The target is a DUF3783 domain-containing protein from Robinsoniella.

Target sequence: MKSSTCVLLYGLKDTPKGEKVKAVLKKMGIEAKDIPLEEYYQPIGLLAGIPGFQKEERKYTGGGFPDEMMVMHLNSSQVDALLARFRQEGVERIDLKAIITEFNRSWNSLQLYLELHKEHETMTRRNP

Starting minibinder sequence: MRELTPEEALEKLKSPEVQEYLAKKEPGLAERIIKKVEKAAKEGDPSAKFLFREDKDGILLLILVDDLIYRIKAKKKR

This is the structural model for those sequences.
């Protein structure tokens, strides 16, 4: 039960923005995890501490994502509170955000990033 | 995908198949999303956006409100 909430962070490690994000999460009692590149093949459910996932033996050796990404093992009420707190504390927007669901928890970080990037492009329609 | 007005998005959100989908995901989630869409409609929020697609397998509804994209993929009942 204690590991039922956390937030996975991508592209924010060692940045001023990432430190603001982690400070807010700490104040709210939510565990923050900066996901290292070599773990990008792991199911995001495994990274979030959800039981029942088989560890992927391959290590990712490619580059990081060109965008920040935040993956939340939180319910919708907790997400609303988190985003409101970011606004209160002046944390800049993170465009690629997802809640972990029964559907996506078996995806790895690469699969999720591609889907979120496509979704974001579709919703914002930048330079067709 | 077809762009919806806020009113059309509310209609889709209130449909039985979407309500059932959202209830399975989280109790109260549908109400929370509906309230956000209603607020966006009342305030004329230009950043809110709603996209819809229907095919043989069901519907896909994308809702951008409150700096979140809700993805709703509901199957049709038969």
């Amino acid at each position: 039960m204690k590991s039922s909430t956390c937030v996975l962070l991508y592209g924010l490690k060692d940045t001023p923005k990432g430190e603001k994000v982690k400070a807010v999460l700490k104040k709210m009692g939510i565990e923050a995890k900066d996901i290292p590149l070599e773990e990008y093949y792991q199911p995001i459910g495994l990274l979030a501490g959800i039981p029942g996932f088989q560890k992927e033996e391959r290590k990712y050796t490619g580059g990081g994502f060109p965008d920040e990404m935040m993956v939340m093992h939180l319910n919708s009420s907790q997400v609303d509170a988190l985003l409101a707190r970011f606004r209160q504390e002046g944390v800049e927007r993170i465009d690629l955000k997802a809640i972990i669901t029964e559907f996506n928890r078996s995806w790895n970080s690469l699969q999720l990033y591609l889907e979120l990037h496509k979704e974001h492009e579709t919703m914002t329609r930048r330079n067709p | 995908m077809r762009e919806l007005t806020p009113e059309e998005a509310l209609e889709k959100l209130k449909s039985p198949e979407v309500q059932e989908y959202l209830a399975k995901k989280e109790p109260g989630l549908a109400e929370r999303i509906i309230k956000k869409v209603e607020k966006a409609a009342k305030e004329g929020d230009p950043s809110a956006k709603f996209l819809f697609r229907e095919d043989k397998d069901g519907i896909l509804l994308l809702i951008l409100v409150d700096d979140l994209i809700y993805r709703i993929k509901a199957k049709k009942k038969r």

All structures and binding effects here were computed rather than measured, and the predictions may be mistaken.

## Variant 1: R71F

With R71F in place, predicted binding was weaker than for the parent, the best design to that point, which here was the starting sequence. R71, on the binder's third strand, had formed salt bridges with target E115 and E119. The variant could not be placed reliably on the target, so its contacts are unknown, but a bulky aromatic ring may be a poor fit beside two carboxylates. The mutation was dropped.

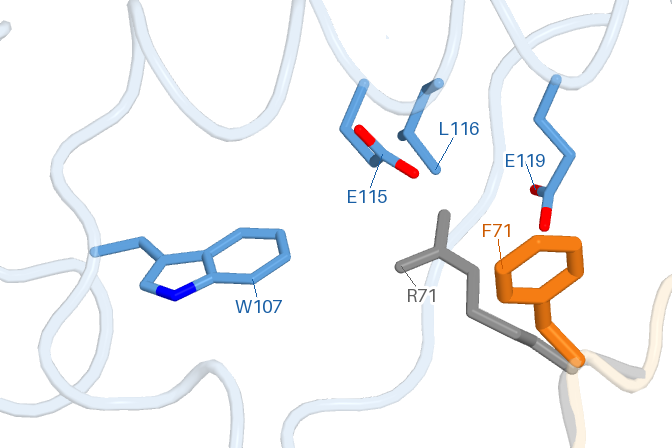
R71F overlaid on the parent's pose near target W107, E115, L116 and E119, with the old side chain gray, the new one orange and target residues blue. Dashes in these pictures mark polar contacts in a single prediction; the text goes by what most predictions agree on, which may be fewer bonds.

## Variant 2: D67Q+I69V+Y70H

Making D67Q+I69V+Y70H was predicted to give poorer binding. In the parent, loop residue D67 paired with target R93 and hydrogen-bonded through its backbone to target K97. On the third strand, I69 lay against target E119 and M123, while Y70 only grazed target D80. The modelled binding mode became uncertain, and no single mutation could be blamed. None was kept.

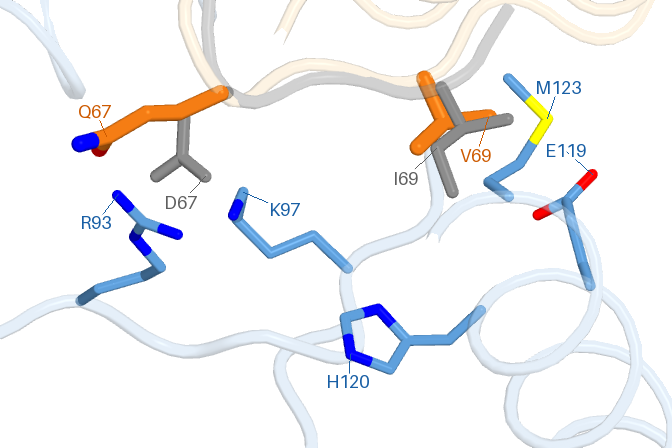
D67Q and I69V overlaid on the parent's pose, with target R93, K97, E119, H120 and M123.

## Variant 3: S47E

The binder with S47E was a stronger predicted hit than the parent. The serine, in a loop, had made no lasting contact with the target, whereas the glutamate formed a salt bridge with target R93. Its extra length and negative charge probably let an idle position engage an arginine that binder D67 already contacted. This variant became the parent.

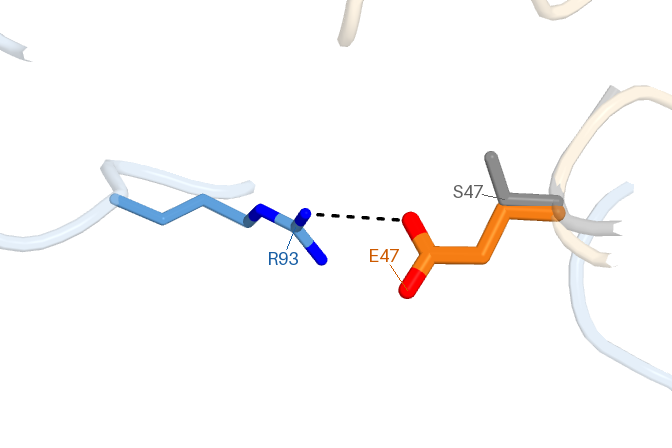
S47E beside target R93.

## Variant 4: M1S+L29I+D67W

Given M1S+L29I+D67W, the binder was expected to bind far worse. M1 had no stable target contact, and L29, in the third helix, only brushed target S76. D67, however, formed salt bridges with target R93 and K97 in this parent. No trustworthy complex emerged. A large indole in that charged site is a plausible culprit, although it was never tested alone. The parent was retained.

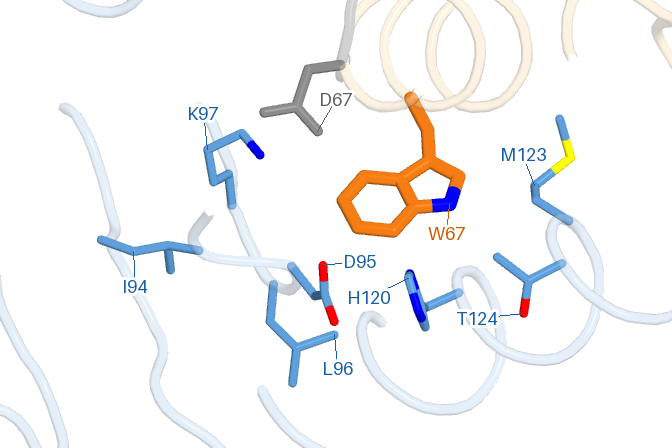
D67W overlaid on the parent's pose, with target I94, D95, L96, K97, H120, M123 and T124.

## Variant 5: K25I

With K25I in place, computed binding was far stronger than for the parent. The lysine, in the binder's second helix, had hardly reached target T101. Isoleucine settled against both T101 and F103, and binder Y21 and K24 now met F103 as well. Elsewhere, binder L68 gained contact with target K97.

An exposed phenylalanine is a natural partner for a branched hydrocarbon side chain. The size of the gain probably reflects the way one mutation brought a stretch of helix onto that ring. K25I was carried forward alongside S47E.

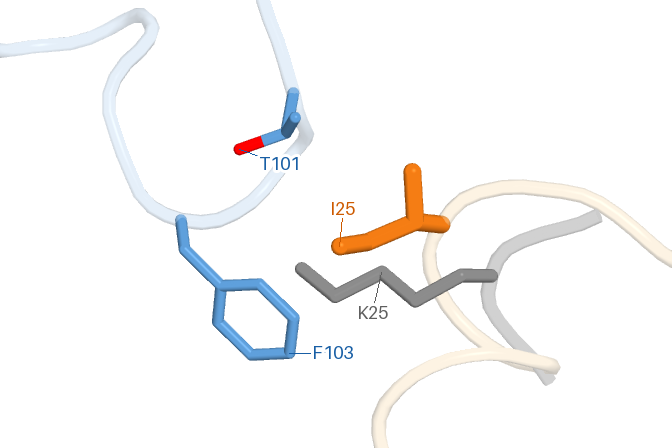
K25I with target T101 and F103.

## Variant 6: L62M

L62M was expected to leave binding comparable. L62, on the binder's second strand, rested against target M123. Methionine preserved that contact and extended to target E119, while binder L68 lost touch with target K97. One flexible hydrophobic side chain apparently served about as well as the other, and the parent stayed.

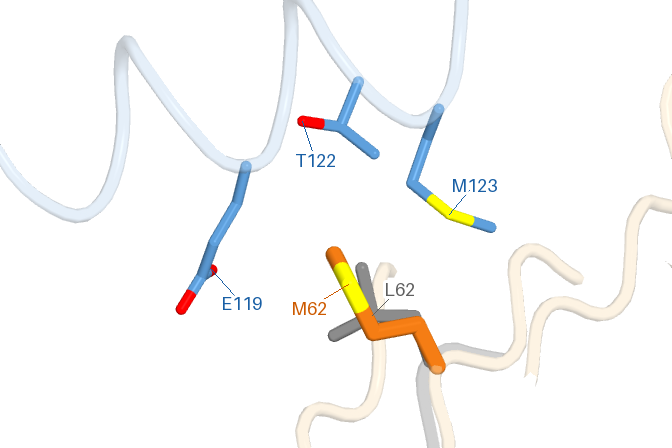
L62M with target E119, T122 and M123.

## Variant 7: K49F

The binder carrying K49F came out as a weaker predicted hit. K49, on the first strand, had both leaned on target M123 and donated a hydrogen bond to its backbone. Phenylalanine kept the nonpolar contact but cannot donate such a bond. Binder L51 also lost target T122, and binder L68 lost target K97. Removing a positive charge from near target R126 evidently did not compensate, which suggests that the lysine's polar tip was useful. The mutation was discarded.

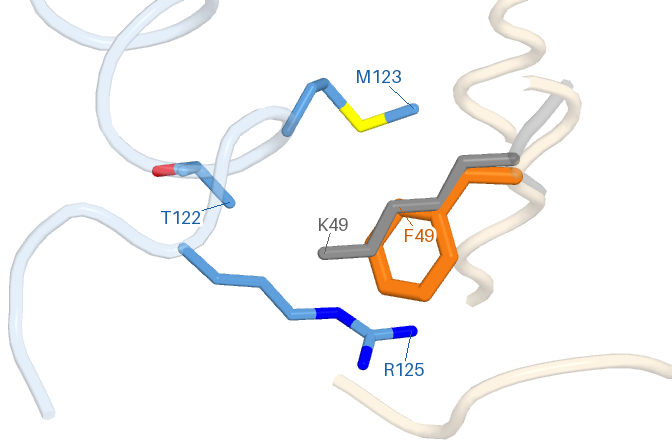
K49F with target T122, M123 and R125.

## Variant 8: L62V

With L62V, the binder was predicted to bind worse. Valine still touched target M123 and added E119. Binder K49 gained a hydrogen bond to the backbone of target T122, and binder I69 reached target H120, but binder L51 and L68 lost target T122 and K97, respectively. This mixed exchange does not clearly explain the result. Possibly valine is too short to fill the space as leucine and methionine did. Leucine was kept.

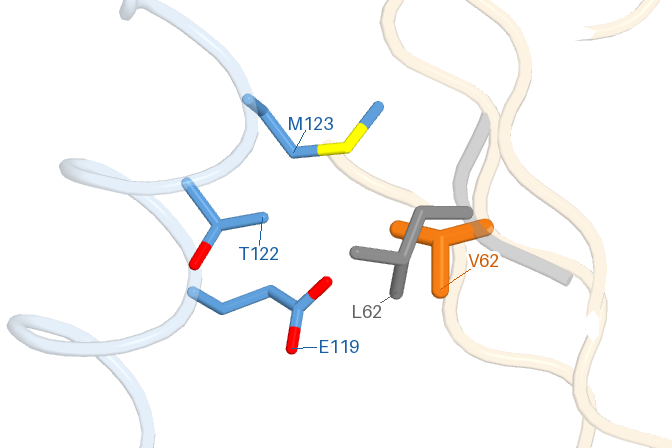
L62V with target E119, T122 and M123.

## Variant 9: D67G

With D67G in place, predicted binding was about the same as for the parent. Glycine gave up the aspartate's contact with target R93 and its salt bridges to R93 and K97. The backbone hydrogen bond to K97 survived, and binder I69 picked up target H120. The side chain thus seemed dispensable, perhaps because binder E47 also paired with R93. The parent was unchanged.

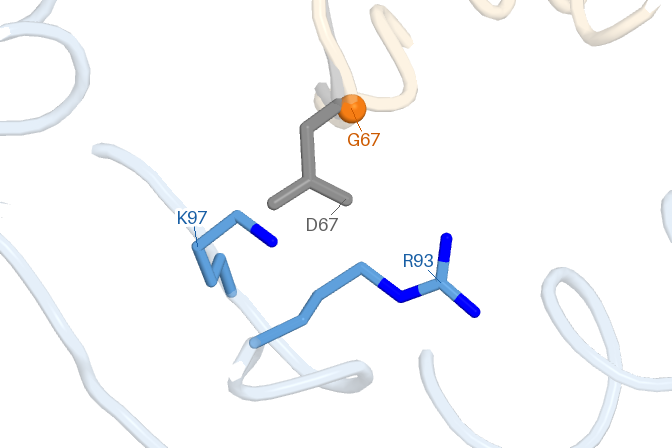
D67G with target R93 and K97.

## Variant 10: K49Y+L68G+I69Y

Making K49Y+L68G+I69Y was predicted to give far poorer binding, and the model found no dependable placement. In the parent, K49 hydrogen-bonded to target M123, I69 lay against the same residue, and L68 contacted target V79, L83 and K97. Glycine would remove that hydrophobic side chain and could loosen the third strand, while two tyrosines might crowd M123. Their effects could not be separated, and all were dropped.

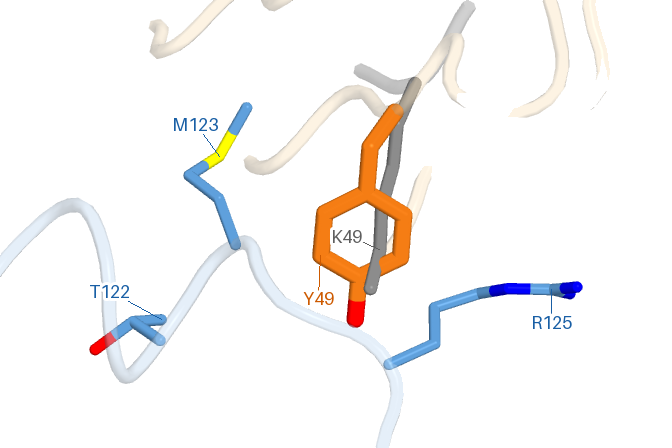
K49Y with target T122, M123 and R125.

## Variant 11: R32K

The binder with R32K was predicted to be a comparable hit. R32, in the third helix, lay against target S76 and S77, hydrogen-bonded to S76 and formed a salt bridge with target D80. Lysine reproduced most of this, trading the close packing with S77 for a hydrogen bond to it. Either long, positive side chain seemed to suit this polar patch, and arginine remained.

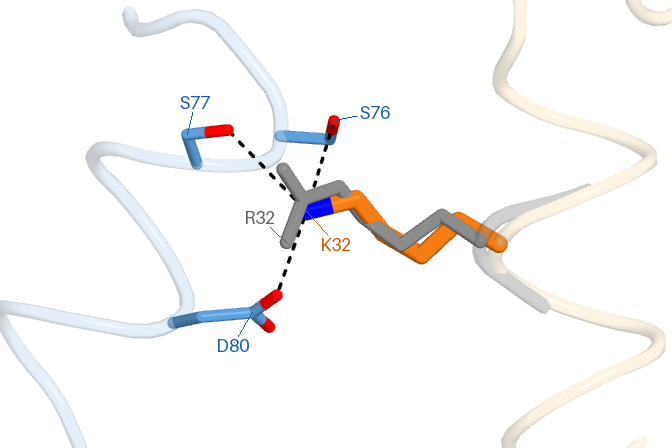
R32K with target S76, S77 and D80.

## Variant 12: K49R+I63V+L68M

Given K49R+I63V+L68M, the binder was expected to bind better. Arginine preserved the lysine's contact and backbone hydrogen bond with target M123, and the close approach of like charges at target R126 disappeared. Position 63, on the second strand, only skimmed M123 before and after. The biggest rearrangement was at 68, where methionine left target V79 and L83, kept K97 and gained M72, A98 and I99. Binder R71 also drew closer against target E115.

The unbranched methionine may reach the target's strand residues more easily than leucine, but none of these mutations was tested alone, so the credit stays with the set. All three entered the new parent.

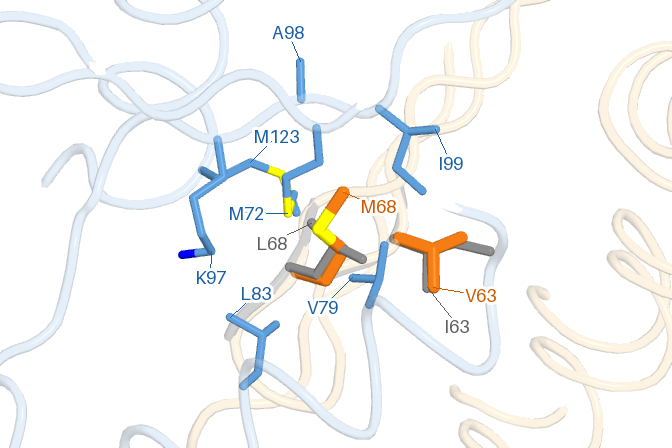
L68M and I63V with target M72, V79, L83, K97, A98, I99 and M123.

## Variant 13: T5S

With T5S in place, computed binding was essentially that of the parent. Neither threonine nor serine at this loop position near the binder's N terminus made a steady contact with the target, so losing a methyl group had little to disturb. It was not adopted.

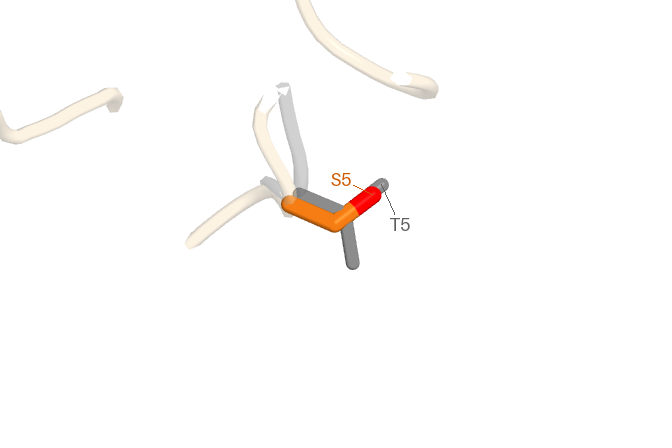
T5S, with no target residue close enough to draw.

## Variant 14: K39R+L62M+R71V

K39R+L62M+R71V was expected to give comparable binding. Position 39, in the third helix, stayed out of the interface. M62 added target E119 and T122 to the leucine's contact with M123, while binder L51 lost T122. V71 still touched target E119, but gave up the contact with E115 and both salt bridges. Gains and losses may have cancelled, or each may simply have been small. The parent stood.

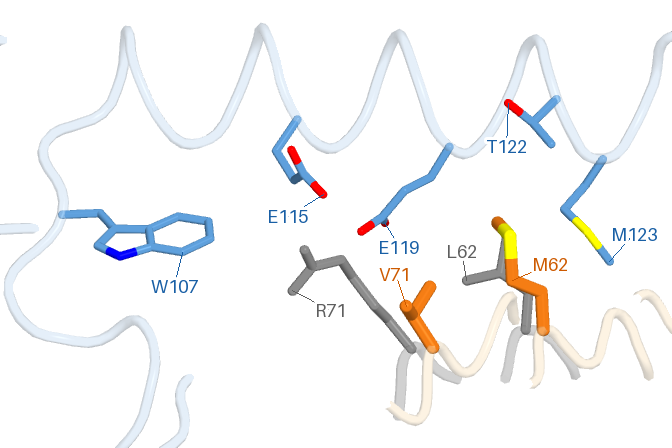
L62M and R71V with target W107, E115, E119, T122 and M123.

## Variant 15: R71V

The binder with R71V alone was a comparable hit in the prediction. Valine again kept only the contact with target E119, so the salt bridges to E115 and E119 could be lost without help from other mutations. Exposed ion pairs often contribute little because they compete with water. In hindsight, the trouble with R71F may have been the ring's bulk more than the missing charge, although that variant had a different parent. Arginine was retained.

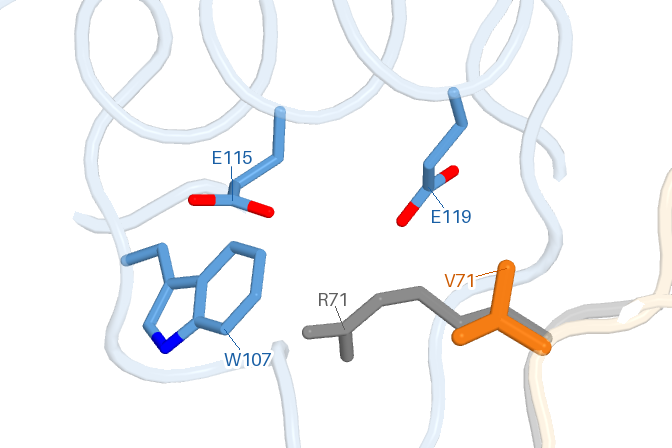
R71V with target W107, E115 and E119.

## Variant 16: L29T+R49Q+L64M

Given L29T+R49Q+L64M, the binder was predicted to bind worse. Position 29 remained marginal to target S76, and methionine at 64, on the second strand, firmed up a slight contact with target M123. Q49 still touched M123 but lost the hydrogen bond to its backbone. Binder R32 also lost its hydrogen bond to target S76, and binder D66 came near the like-charged target D80. The loss at 49 echoed K49F, though any of these changes could have contributed. The set was rejected.

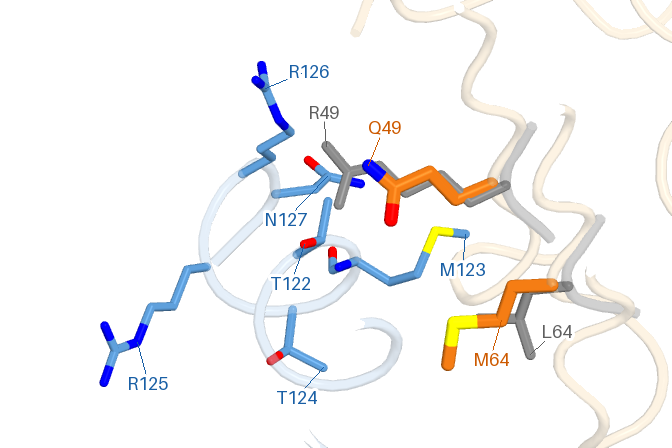
R49Q and L64M with target T122, M123, T124, R125, R126 and N127.

## Variant 17: L62M+R71V+K73R

With L62M+R71V+K73R in place, predicted binding was on a par with the parent's. M62 again spread from target M123 to E119 and T122, and V71 touched only E119. Position 73, on the third strand and previously unengaged, now supplied a salt bridge to target E115 in place of the one R71 had made. Moving the ion pair brought no evident benefit, and the parent was kept.

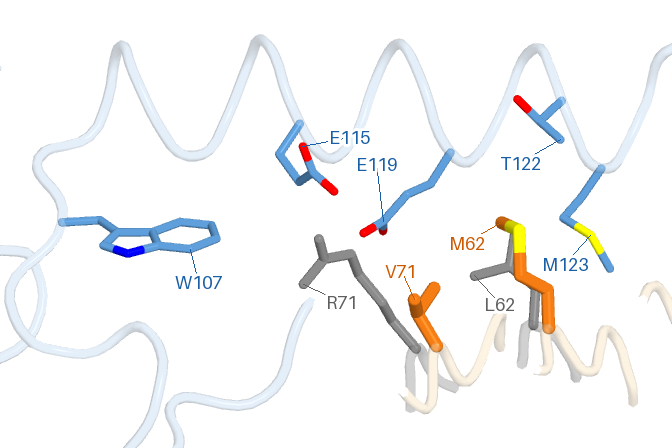
L62M and R71V with target W107, E115, E119, T122 and M123.

## Variant 18: L62M

Made alone in this parent, L62M was expected to give comparable binding. Methionine held target M123 and added E119, while binder L51 lost target T122 and binder R71 no longer pressed against target E115. As before, contacts seemed to be redistributed without a net gain, and leucine stayed.

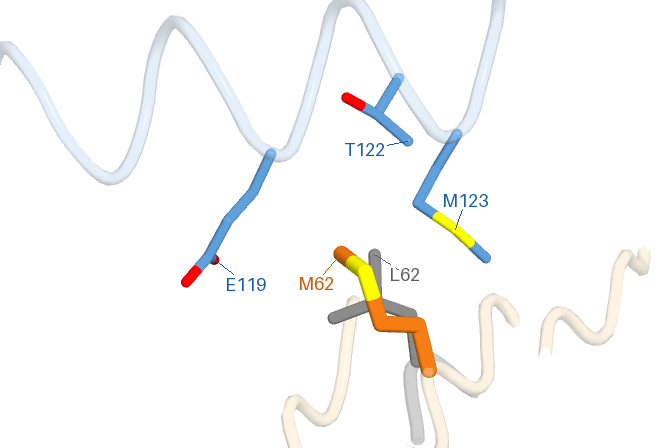
L62M with target E119, T122 and M123.

## Variant 19: K73R

The binder with K73R was a comparable predicted hit. Neither lysine nor arginine held a stable target contact here. The earlier bridge from R73 to target E115 may therefore have depended on R71 vacating that site. The mutation was not carried forward.

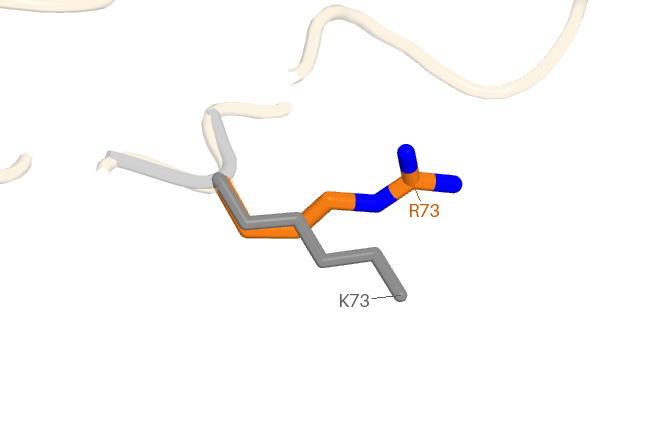
K73R, with no target residue near enough to be shown.

## What the predictions favor

The best design carried K25I+S47E+K49R+I63V+L68M. Its interface was modelled with confidence, and it was predicted to bind far better than the starting binder.

Final sequence: MRELTPEEALEKLKSPEVQEYLAKIEPGLAERIIKKVEKAAKEGDPEARFLFREDKDGILLLVLVDDMIYRIKAKKKR

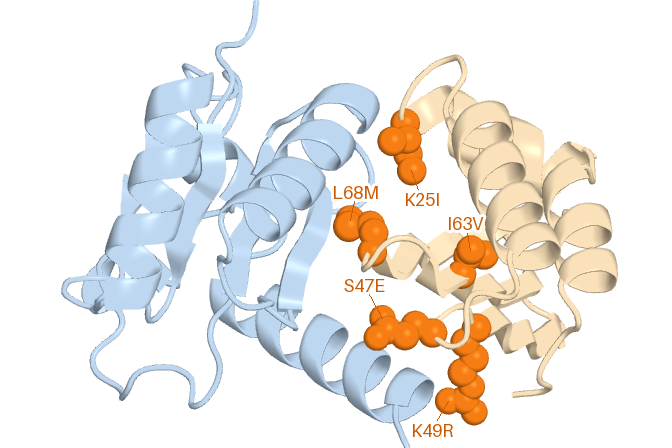
The whole final complex, with the target pale blue, the binder pale orange and side chains that differ from the start as orange spheres.

The predictions favored hydrophobic cover for the target's exposed nonpolar residues. The clearest case was target T101 and F103, met by isoleucine at binder position 25, with Y21 and K24 joining it on F103. Target M123 was a second hub, surrounded by binder R49, L51, L62 and I69. Position 62 accepted leucine or methionine but did worse with valine. Binder M68 lay against target M72, K97, A98 and I99, though its benefit was seen only in combination.

Among polar contacts, the predictions favored glutamate at binder 47 for target R93, and lysine or arginine at 49 to hydrogen-bond to the backbone of target M123. Either basic residue served at 32, facing target S76, S77 and D80. Binder E26 and K36 also engaged that region, at N75 and S76 and at D80 respectively, but were never varied. The salt bridges from binder 67 and 71 could each be given up for a small side chain at little predicted cost.

The changes to avoid were phenylalanine at binder 49 or 71 and valine at 62. Tryptophan at 67, glycine at 68, tyrosine at 49 or 69 and glutamine at 49 also deserve caution, although they appeared only in combinations predicted to weaken binding.